# Reading a minibinder's interface with a HicB-like antitoxin

## The starting design

The starting design is a 93-residue helical minibinder that lays its first and third helices against a HicB-like antitoxin domain-containing protein from Pseudomonadota.

Target sequence: MKAFALAIYKDADNPTYGVVVPDVPGCYPCGDTIEAAIEDSKAAIKAHIEFMLENDLEVDLTTHSIEELRANADYADAIAWGIAEIDESNLSAKQTRFNVSWPEYLLAQVDRYAAENHDTRSGFLAKAALAEIERKTKAAI

Starting binder: SEIPRKMIQAYRKYFFAKRNFFEMSADEVRSTLKEAISLYLELVDMVAAAGDPELMENLKLSIAEILYFIENDAMEPFEDTSDLDRLAAVVNQ

Predicted complex (target, then binder):
């Protein structure tokens, strides 16, 4: 687990909280509440690091404490600080193949729906799995 | 000030399209990404004028991420790629 410090900003004219992640350059999460911005930071940091790994960019996961970073004048306007914890063992850019055993009628329904929507079997299944994970995760808060 | 705010705005547009890619139409995705691309083009000029090499490196990483998303997701290509080519040139400097 790596803990990334989050510098949280709010401009008076902007309804959204913005985030700068000092230890992850180029990643700028946001959210409609501080809590949403922190949660968005977890997804955004993961996606950004996975992008770097997939492009063979050097990934430096060195982190600094909030105490150290708050001393930096570049972040003086931050209204709050948070932490995003990332499980670095779950970072992967590689596609994985796996086998499943399904009833034929279900697979036929999946294939028909995917074809009608100009999608592939694997593309549709990935979308459906992500949608269900997000639904269950939001419900479990 | 204005540069960090615009970076957040551009990244928000990109990441919104990425997170909601499967729920949005292709036209909605392209429109949202065009807004992000326009903001990144403005940021290139602003950051170059500021003369801040660290900020330029941060900007390049943000741009590289959106370009990677556009190139690798199942989406019909943009008809006009001129803005994308300009951003790619910045990243490769």
């Amino acid at each position: 687990m790596k803990a990334f410090a989050l510098a949280i900003y709010k401009d008076a004219d902007n309804p959204t909280y913005g985030v700068v992640v000092p230890d992850v350059p180029g990643c700028y999460p946001c959210g409609d509440t501080i809590e949403a911005a922190i949660e968005d930071s977890k997804a955004a940091i993961k996606a950004h690091i996975e992008f770097m790994l997939e492009n063979d960019l050097e990934v430096d996961l060195t982190t600094h404490s909030i105490e150290e970073l708050r001393a930096n004048a570049d972040y003086a306007d931050a209204i709050a600080w948070g932490i995003a914890e990332i499980d670095e063992s779950n970072l992967s850019a590689k596609q994985t193949r796996f086998n499943v055993s399904w009833p034929e009628y279900l697979l036929a329904q999946v294939d028909r729906y995917a074809a009608e929507n100009h999608d592939t079997r694997s593309g549709f299944l990935a979308k459906a799995a992500l949608a269900e994970i997000e639904r269950k995760t939001k419900a479990a808060i | 000030s204005e540069i960090p705010r615009k970076m957040i705005q551009a990244y928000r547009k990109y990441f919104f399209a990425k997170r909601n890619f499967f729920e949005m139409s292709a036209d909605e995705v392209r429109s949202t990404l065009k807004e992000a691309i326009s903001l990144y083009l403005e940021l290139v000029d602003m950051v170059a004028a500021a003369g801040d090499p660290e900020l330029m490196e941060n900007l390049k990483l943000s741009i590289a991420e959106i370009l990677y998303f556009i190139e690798n997701d199942a989406m019909e290509p943009f008809e006009d790629t001129s803005d994308l080519d300009r951003l790619a040139a910045v990243v490769n400097q």

Every structure and effect described here is computed, and none has been measured.

On binder helix 1, R5 forms a salt bridge with target D11. Binder M7, I8 and Y11 gather around target Y28, and binder R12 reaches target T16 and C30. Farther along, binder F15 lies against a target helix, where binder R19 pairs with target D40.

On helix 3, binder N58, L61 and S62 meet the target loop at P25 and G26. Binder A64, E65 and Y68 cover a helical patch made of target H48, F51, E54 and N55.

Each mutant is made from, and compared with, the incumbent, meaning the best design so far.

## F15→Y

Carrying F15→Y, the binder is predicted to bind less well than the starting design. Binder F15 rests against target D40, A43, A44 and A47, whereas the tyrosine mutant cannot be placed reliably. An alanine-rich helix face suits a nonpolar ring and probably offers the added hydroxyl little in return for losing its water. F15 stays.

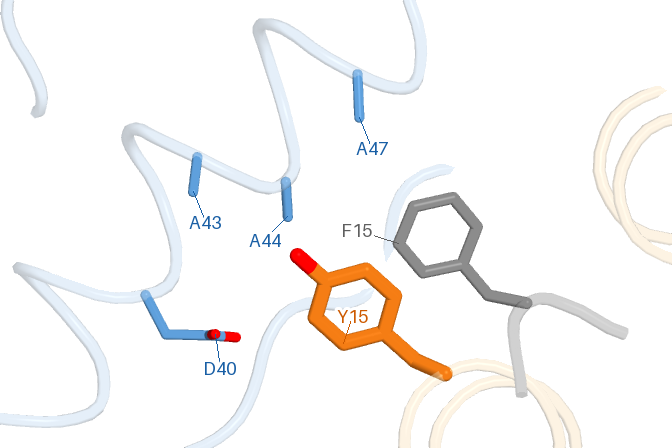
F15→Y beside target D40, A43, A44 and A47, with the old side chain in gray, the new one in orange and target residues in blue. In every panel, a dashed line is a polar contact in that particular model; the discussion ignores those that don't recur across predictions.

## I8→S

Introducing I8→S leaves predicted affinity about where it was. Binder I8 makes nonpolar contact with target G18 and Y28, while serine instead hydrogen-bonds to the backbone of target V19. The binder shifts, bringing its S1 to target D77, its R5 to target Y9, and its Y11 away from target C27 and onto A44. The gains and losses appear to cancel, and the incumbent stands.

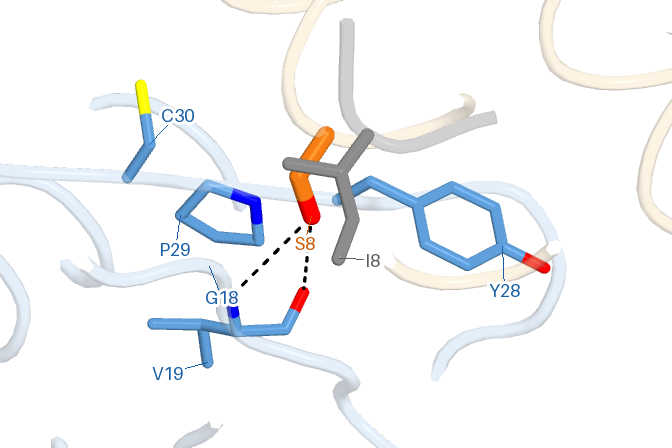
I8→S with target G18, V19, Y28, P29 and C30.

## L61→F

The L61→F mutant has far lower computed affinity than the incumbent. Binder L61 sits against the ring of target P25, and with phenylalanine no dependable binding arrangement emerges. Both side chains are hydrophobic, so the likely difficulty is fitting a larger, flat ring where a branched chain sat. L61 stays.

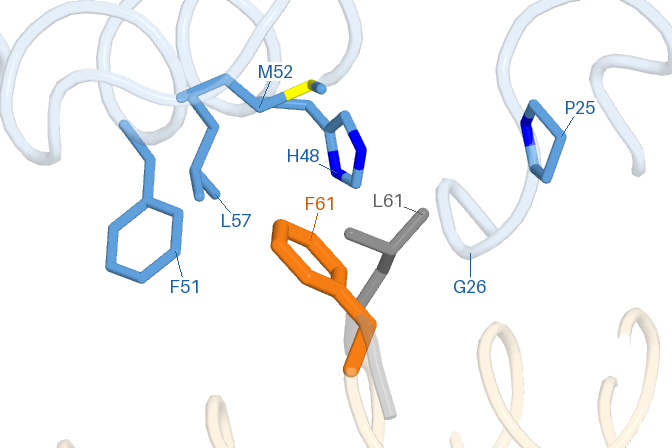
L61→F with target P25, G26, H48, F51, M52 and L57.

## R5→N

With R5→N in place, predicted binding rises. The binder gives up its salt bridge to target D11, but asparagine still touches that residue and hydrogen-bonds to target D13 and N14. A short, neutral side chain may suit this loop better than a long, charged one, since an exposed salt bridge often barely repays the cost of immobilizing arginine. This mutant becomes the incumbent.

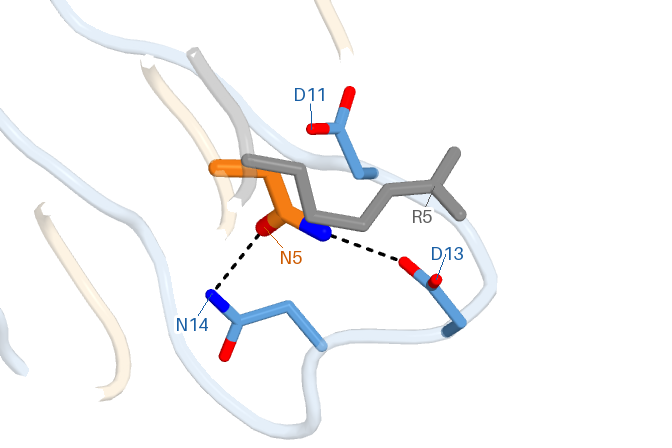
R5→N with target D11, D13 and N14.

## N58→T

Carrying N58→T, the binder is essentially unchanged in modelled binding. Threonine leans on target P25 as asparagine does, which suggests that either small polar residue can serve. Elsewhere, binder R12 trades its packing against target T16 for hydrogen bonds to target N14 and T16, with no evident net benefit. The edit is not kept.

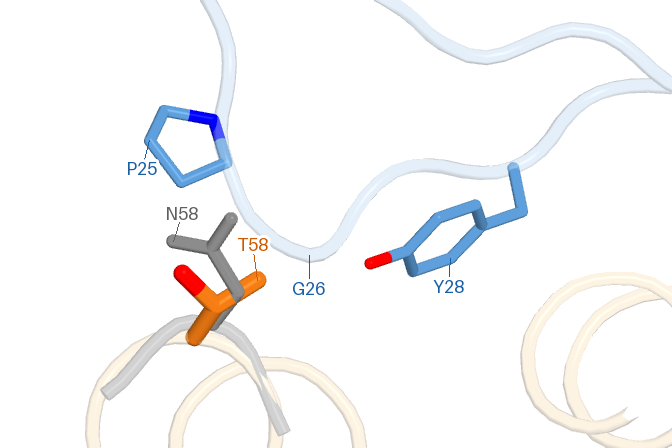
N58→T with target P25, G26 and Y28.

## N5→K

Introducing N5→K lowers the binder's predicted affinity. Lysine still touches target D11, but replaces the hydrogen bonds to target D13 and N14 with a salt bridge to D13. Both lysine and arginine thus trail asparagine, suggesting that a long cationic chain costs more here than pairing with this acidic loop returns. N5 stays.

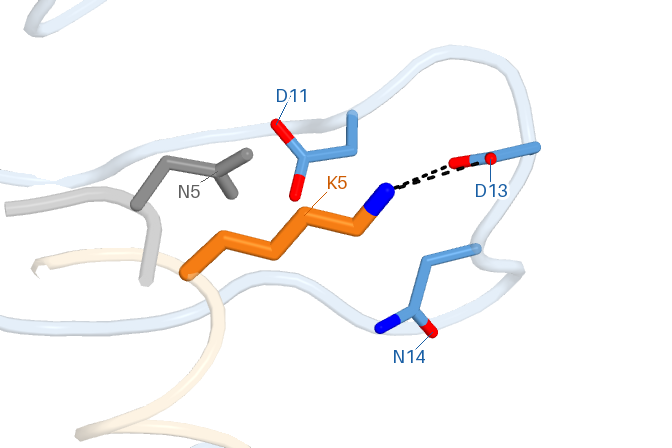
N5→K with target D11, D13 and N14.

## L61→Q

For the L61→Q mutant, expected affinity drops far below the incumbent's. Leucine's contact with target P25 gives way to a complex too uncertain to interpret. Glutamine is close to leucine in size but polar. Taken with the phenylalanine result, this implies that the site needs both nonpolar character and a suitable shape. L61 is retained.

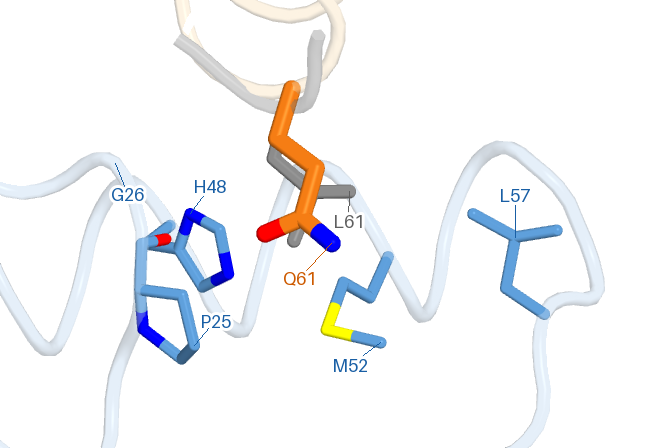
L61→Q with target P25, G26, H48, M52 and L57.

## S62→I

With S62→I in place, predicted binding falls sharply. Binder S62 hydrogen-bonds to the backbone of target G26, and the mutant has no trustworthy docked position. Glycine lets a partner come very close to the main chain, so isoleucine probably crowds the loop as well as removing the hydroxyl. S62 stays.

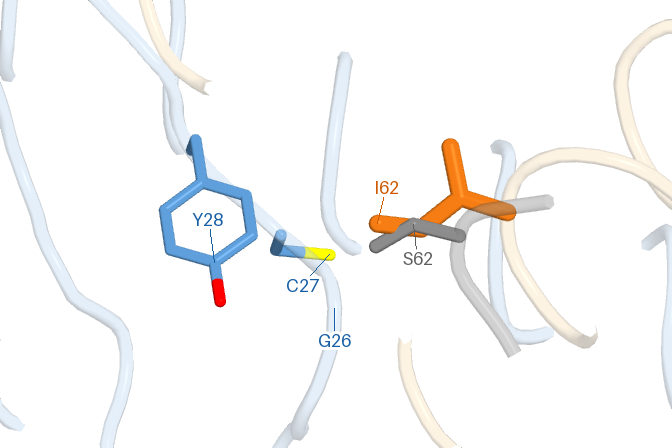
S62→I with target G26, C27 and Y28.

## Y68→I

Carrying Y68→I, the binder is predicted to bind more weakly than the incumbent. Binder Y68 spreads over target F51, E54 and N55 and hydrogen-bonds to E54. Isoleucine keeps F51 and N55 but loses E54, and binder A64 also parts from target F51. Hydrophobicity alone apparently cannot replace tyrosine's reach and polar tip, and Y68 remains.

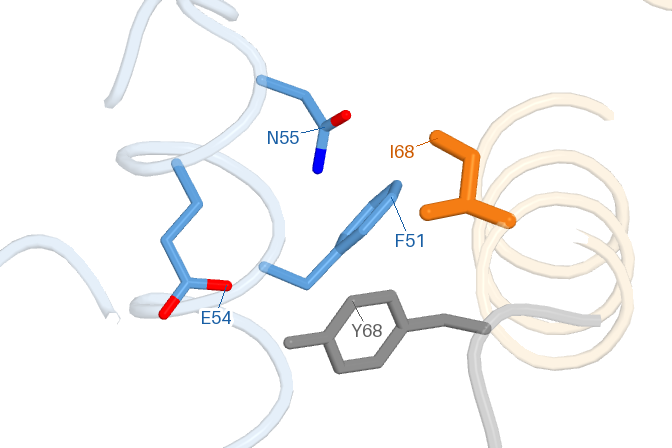
Y68→I with target F51, E54 and N55.

## N5→G

Introducing N5→G keeps computed affinity about level. Glycine only grazes target D11 and lacks asparagine's hydrogen bonds to target D13 and N14. This refines our reading of binder position 5: asparagine's advantage may owe more to the absence of a long positive side chain than to the bonds it makes. The incumbent keeps N5.

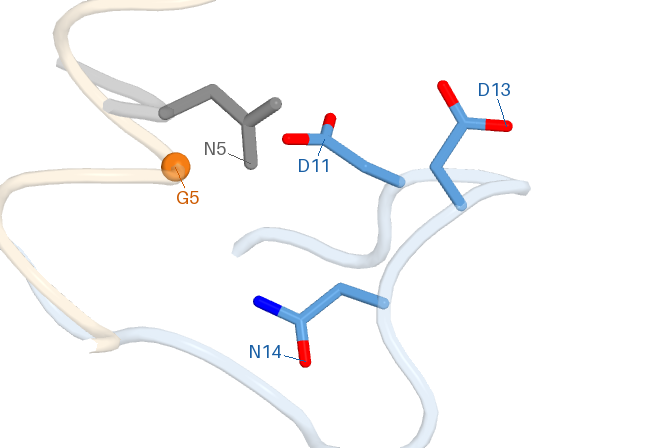
N5→G with target D11, D13 and N14.

## R12→G

The R12→G mutant has higher predicted affinity than the incumbent. Binder R12 lies across target P15, T16 and C30, whereas glycine merely brushes target Y28 and C30. The contacts do not explain the gain, and glycine usually destabilizes a helix. One possibility is that arginine's bulk or charge is a burden so close to the target. The new incumbent is R5→N/R12→G.

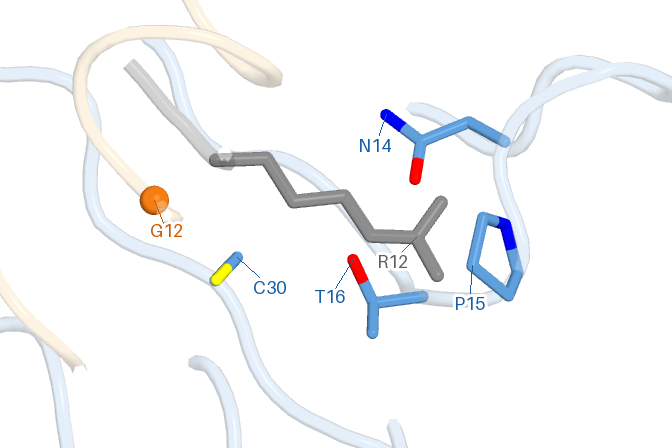
R12→G with target N14, P15, T16 and C30.

## K18→E

With K18→E in place, modelled binding falls. Binder K18 has only a glancing contact with target A47, and glutamate makes no lasting contact, so packing says little about the loss. Reversing the charge could be unfavorable near an acidic target surface, or could disturb the binder's own helix. K18 stays.

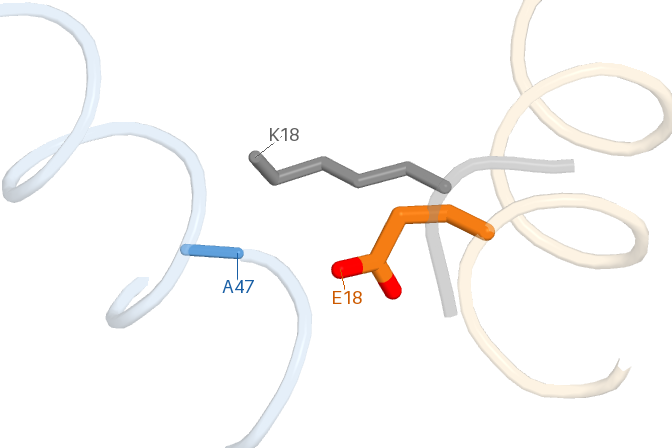
K18→E with target A47.

## I8→S on the R5→N/R12→G background

Carrying I8→S, the binder is now predicted to bind better than the incumbent. Serine preserves isoleucine's contacts with target G18 and Y28 and adds hydrogen bonds to the backbone of target V19 and P29. As the binder resettles, its P4 and N5 meet target Y9 and its S1 backbone bonds to target D77. Binder N5 loses a hydrogen bond to target N14, and binder Y68 loses its packing against target E54.

The same edit is neutral in the starting design, so its value depends on context. Removing binder R12, one helical turn away, may let serine settle closer to the target backbone, although the backgrounds also differ at position 5. The edit is carried forward.

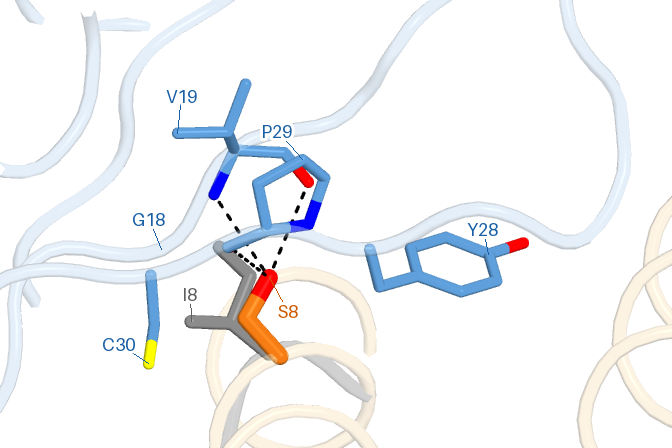
I8→S, with the old binder laid onto the new pose, beside target G18, V19, Y28, P29 and C30.

## Q9→F

Introducing Q9→F makes little difference to predicted affinity. Binder Q9 hydrogen-bonds to target N14, while phenylalanine rests on neighboring P15 and T16. The loop seems to accept a polar bond or a nonpolar contact on roughly equal terms. The incumbent keeps Q9.

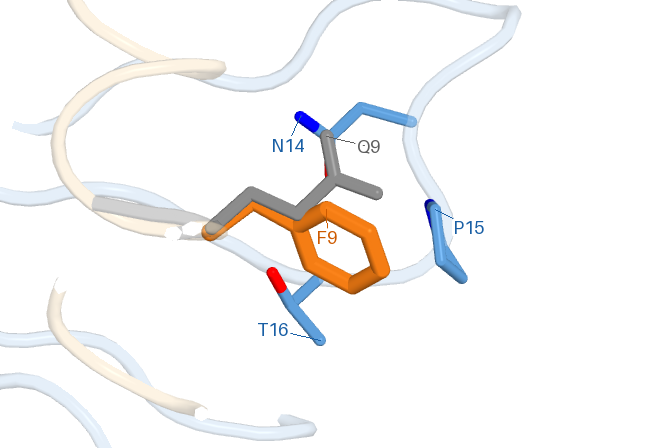
Q9→F with target N14, P15 and T16.

## N72→A

The N72→A mutant roughly matches the incumbent in computed affinity. Neither asparagine nor alanine at this position on binder helix 3 touches the target consistently, so there is presumably little to gain or lose. The edit is not kept.

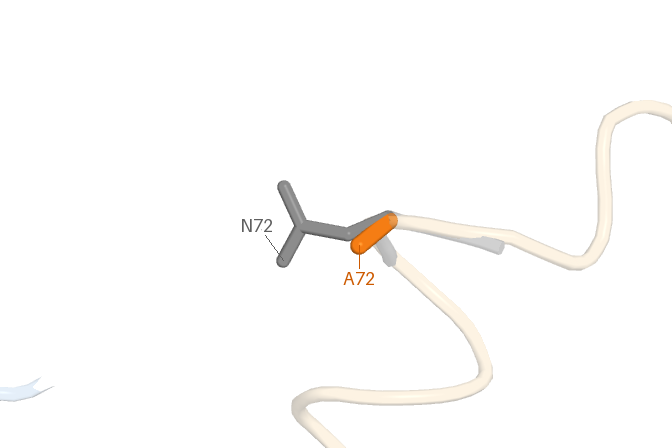
N72→A, with the old binder laid onto the new pose and no target residue close enough to draw.

## L55→I

With L55→I in place, predicted binding stays about level. Binder L55 just skims target Y28, and isoleucine has no persistent contact, while binder Y68 regains its packing against target E54. Changing the branching of a peripheral side chain seems to matter little. L55 stays.

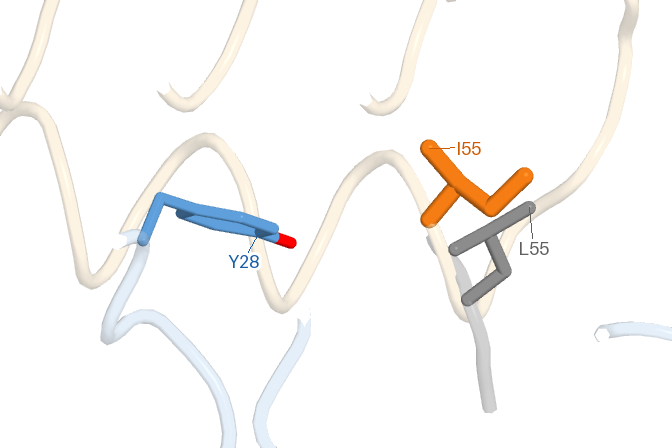
L55→I with target Y28.

## M7→F

Carrying M7→F, the binder is expected to bind less well than the incumbent. Both side chains lie against target Y28, but nearby contacts change. Binder N5 loses its hydrogen bond to the backbone of target D11, and binder Q9 touches target N14 without bonding to it. Flexible methionine may fit beside Y28 in a way that a rigid ring cannot without disturbing its neighbors. M7 stays.

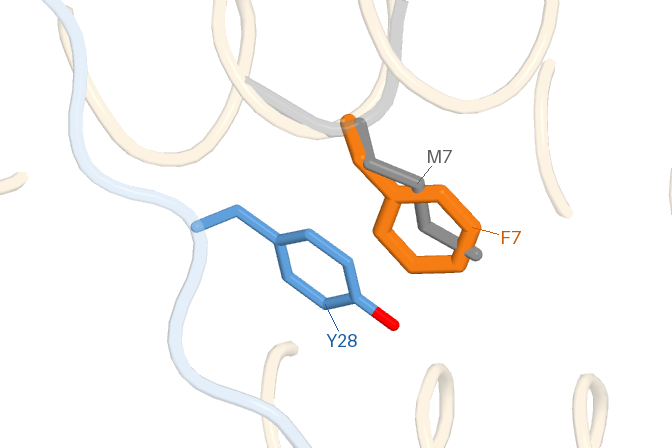
M7→F with target Y28.

## The final design: R5→N/I8→S/R12→G

The best design of the series carries R5→N/I8→S/R12→G, each a change to a smaller residue on helix 1. It is predicted to bind far better than the start, and its interface is modelled with confidence.

Final binder: SEIPNKMSQAYGKYFFAKRNFFEMSADEVRSTLKEAISLYLELVDMVAAAGDPELMENLKLSIAEILYFIENDAMEPFEDTSDLDRLAAVVNQ

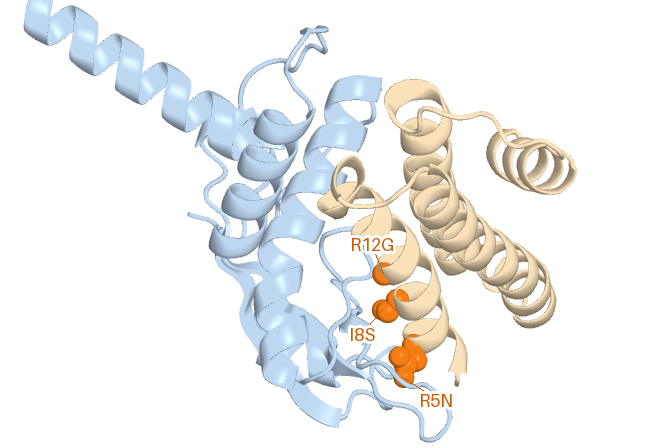
The whole final complex, with the target in pale blue, the binder in pale orange and side chains that differ from the start as orange spheres.

## What this target wants from a binder

The predictions favor small residues where helix 1 meets the target's strands and loops. Binder position 5 does better with asparagine than with arginine or lysine, and glycine serves about as well. Position 12 prefers glycine to arginine. With N5 and G12 present, position 8 favors a serine that bonds to the backbone of target V19 and P29.

The rest of the modelled interface favors closely matched side chains: flexible M7 beside target Y28, nonpolar F15 on the target's alanine-rich helix, aliphatic L61 on target P25, small S62 bonded to target G26, and Y68 spanning target F51 to N55. Binder Y11, R19 and E65 also engage target Y28, D40 and H48 respectively, though no mutant tests them. Binder positions 9, 55, 58 and 72 tolerate the replacements tried.

The predictions argue most strongly against an aromatic or polar replacement for binder L61 and a bulky nonpolar one for S62. They also disfavor adding a hydroxyl to F15, a ring at position 7, a negative charge at 18 and a shorter aliphatic side chain at 68.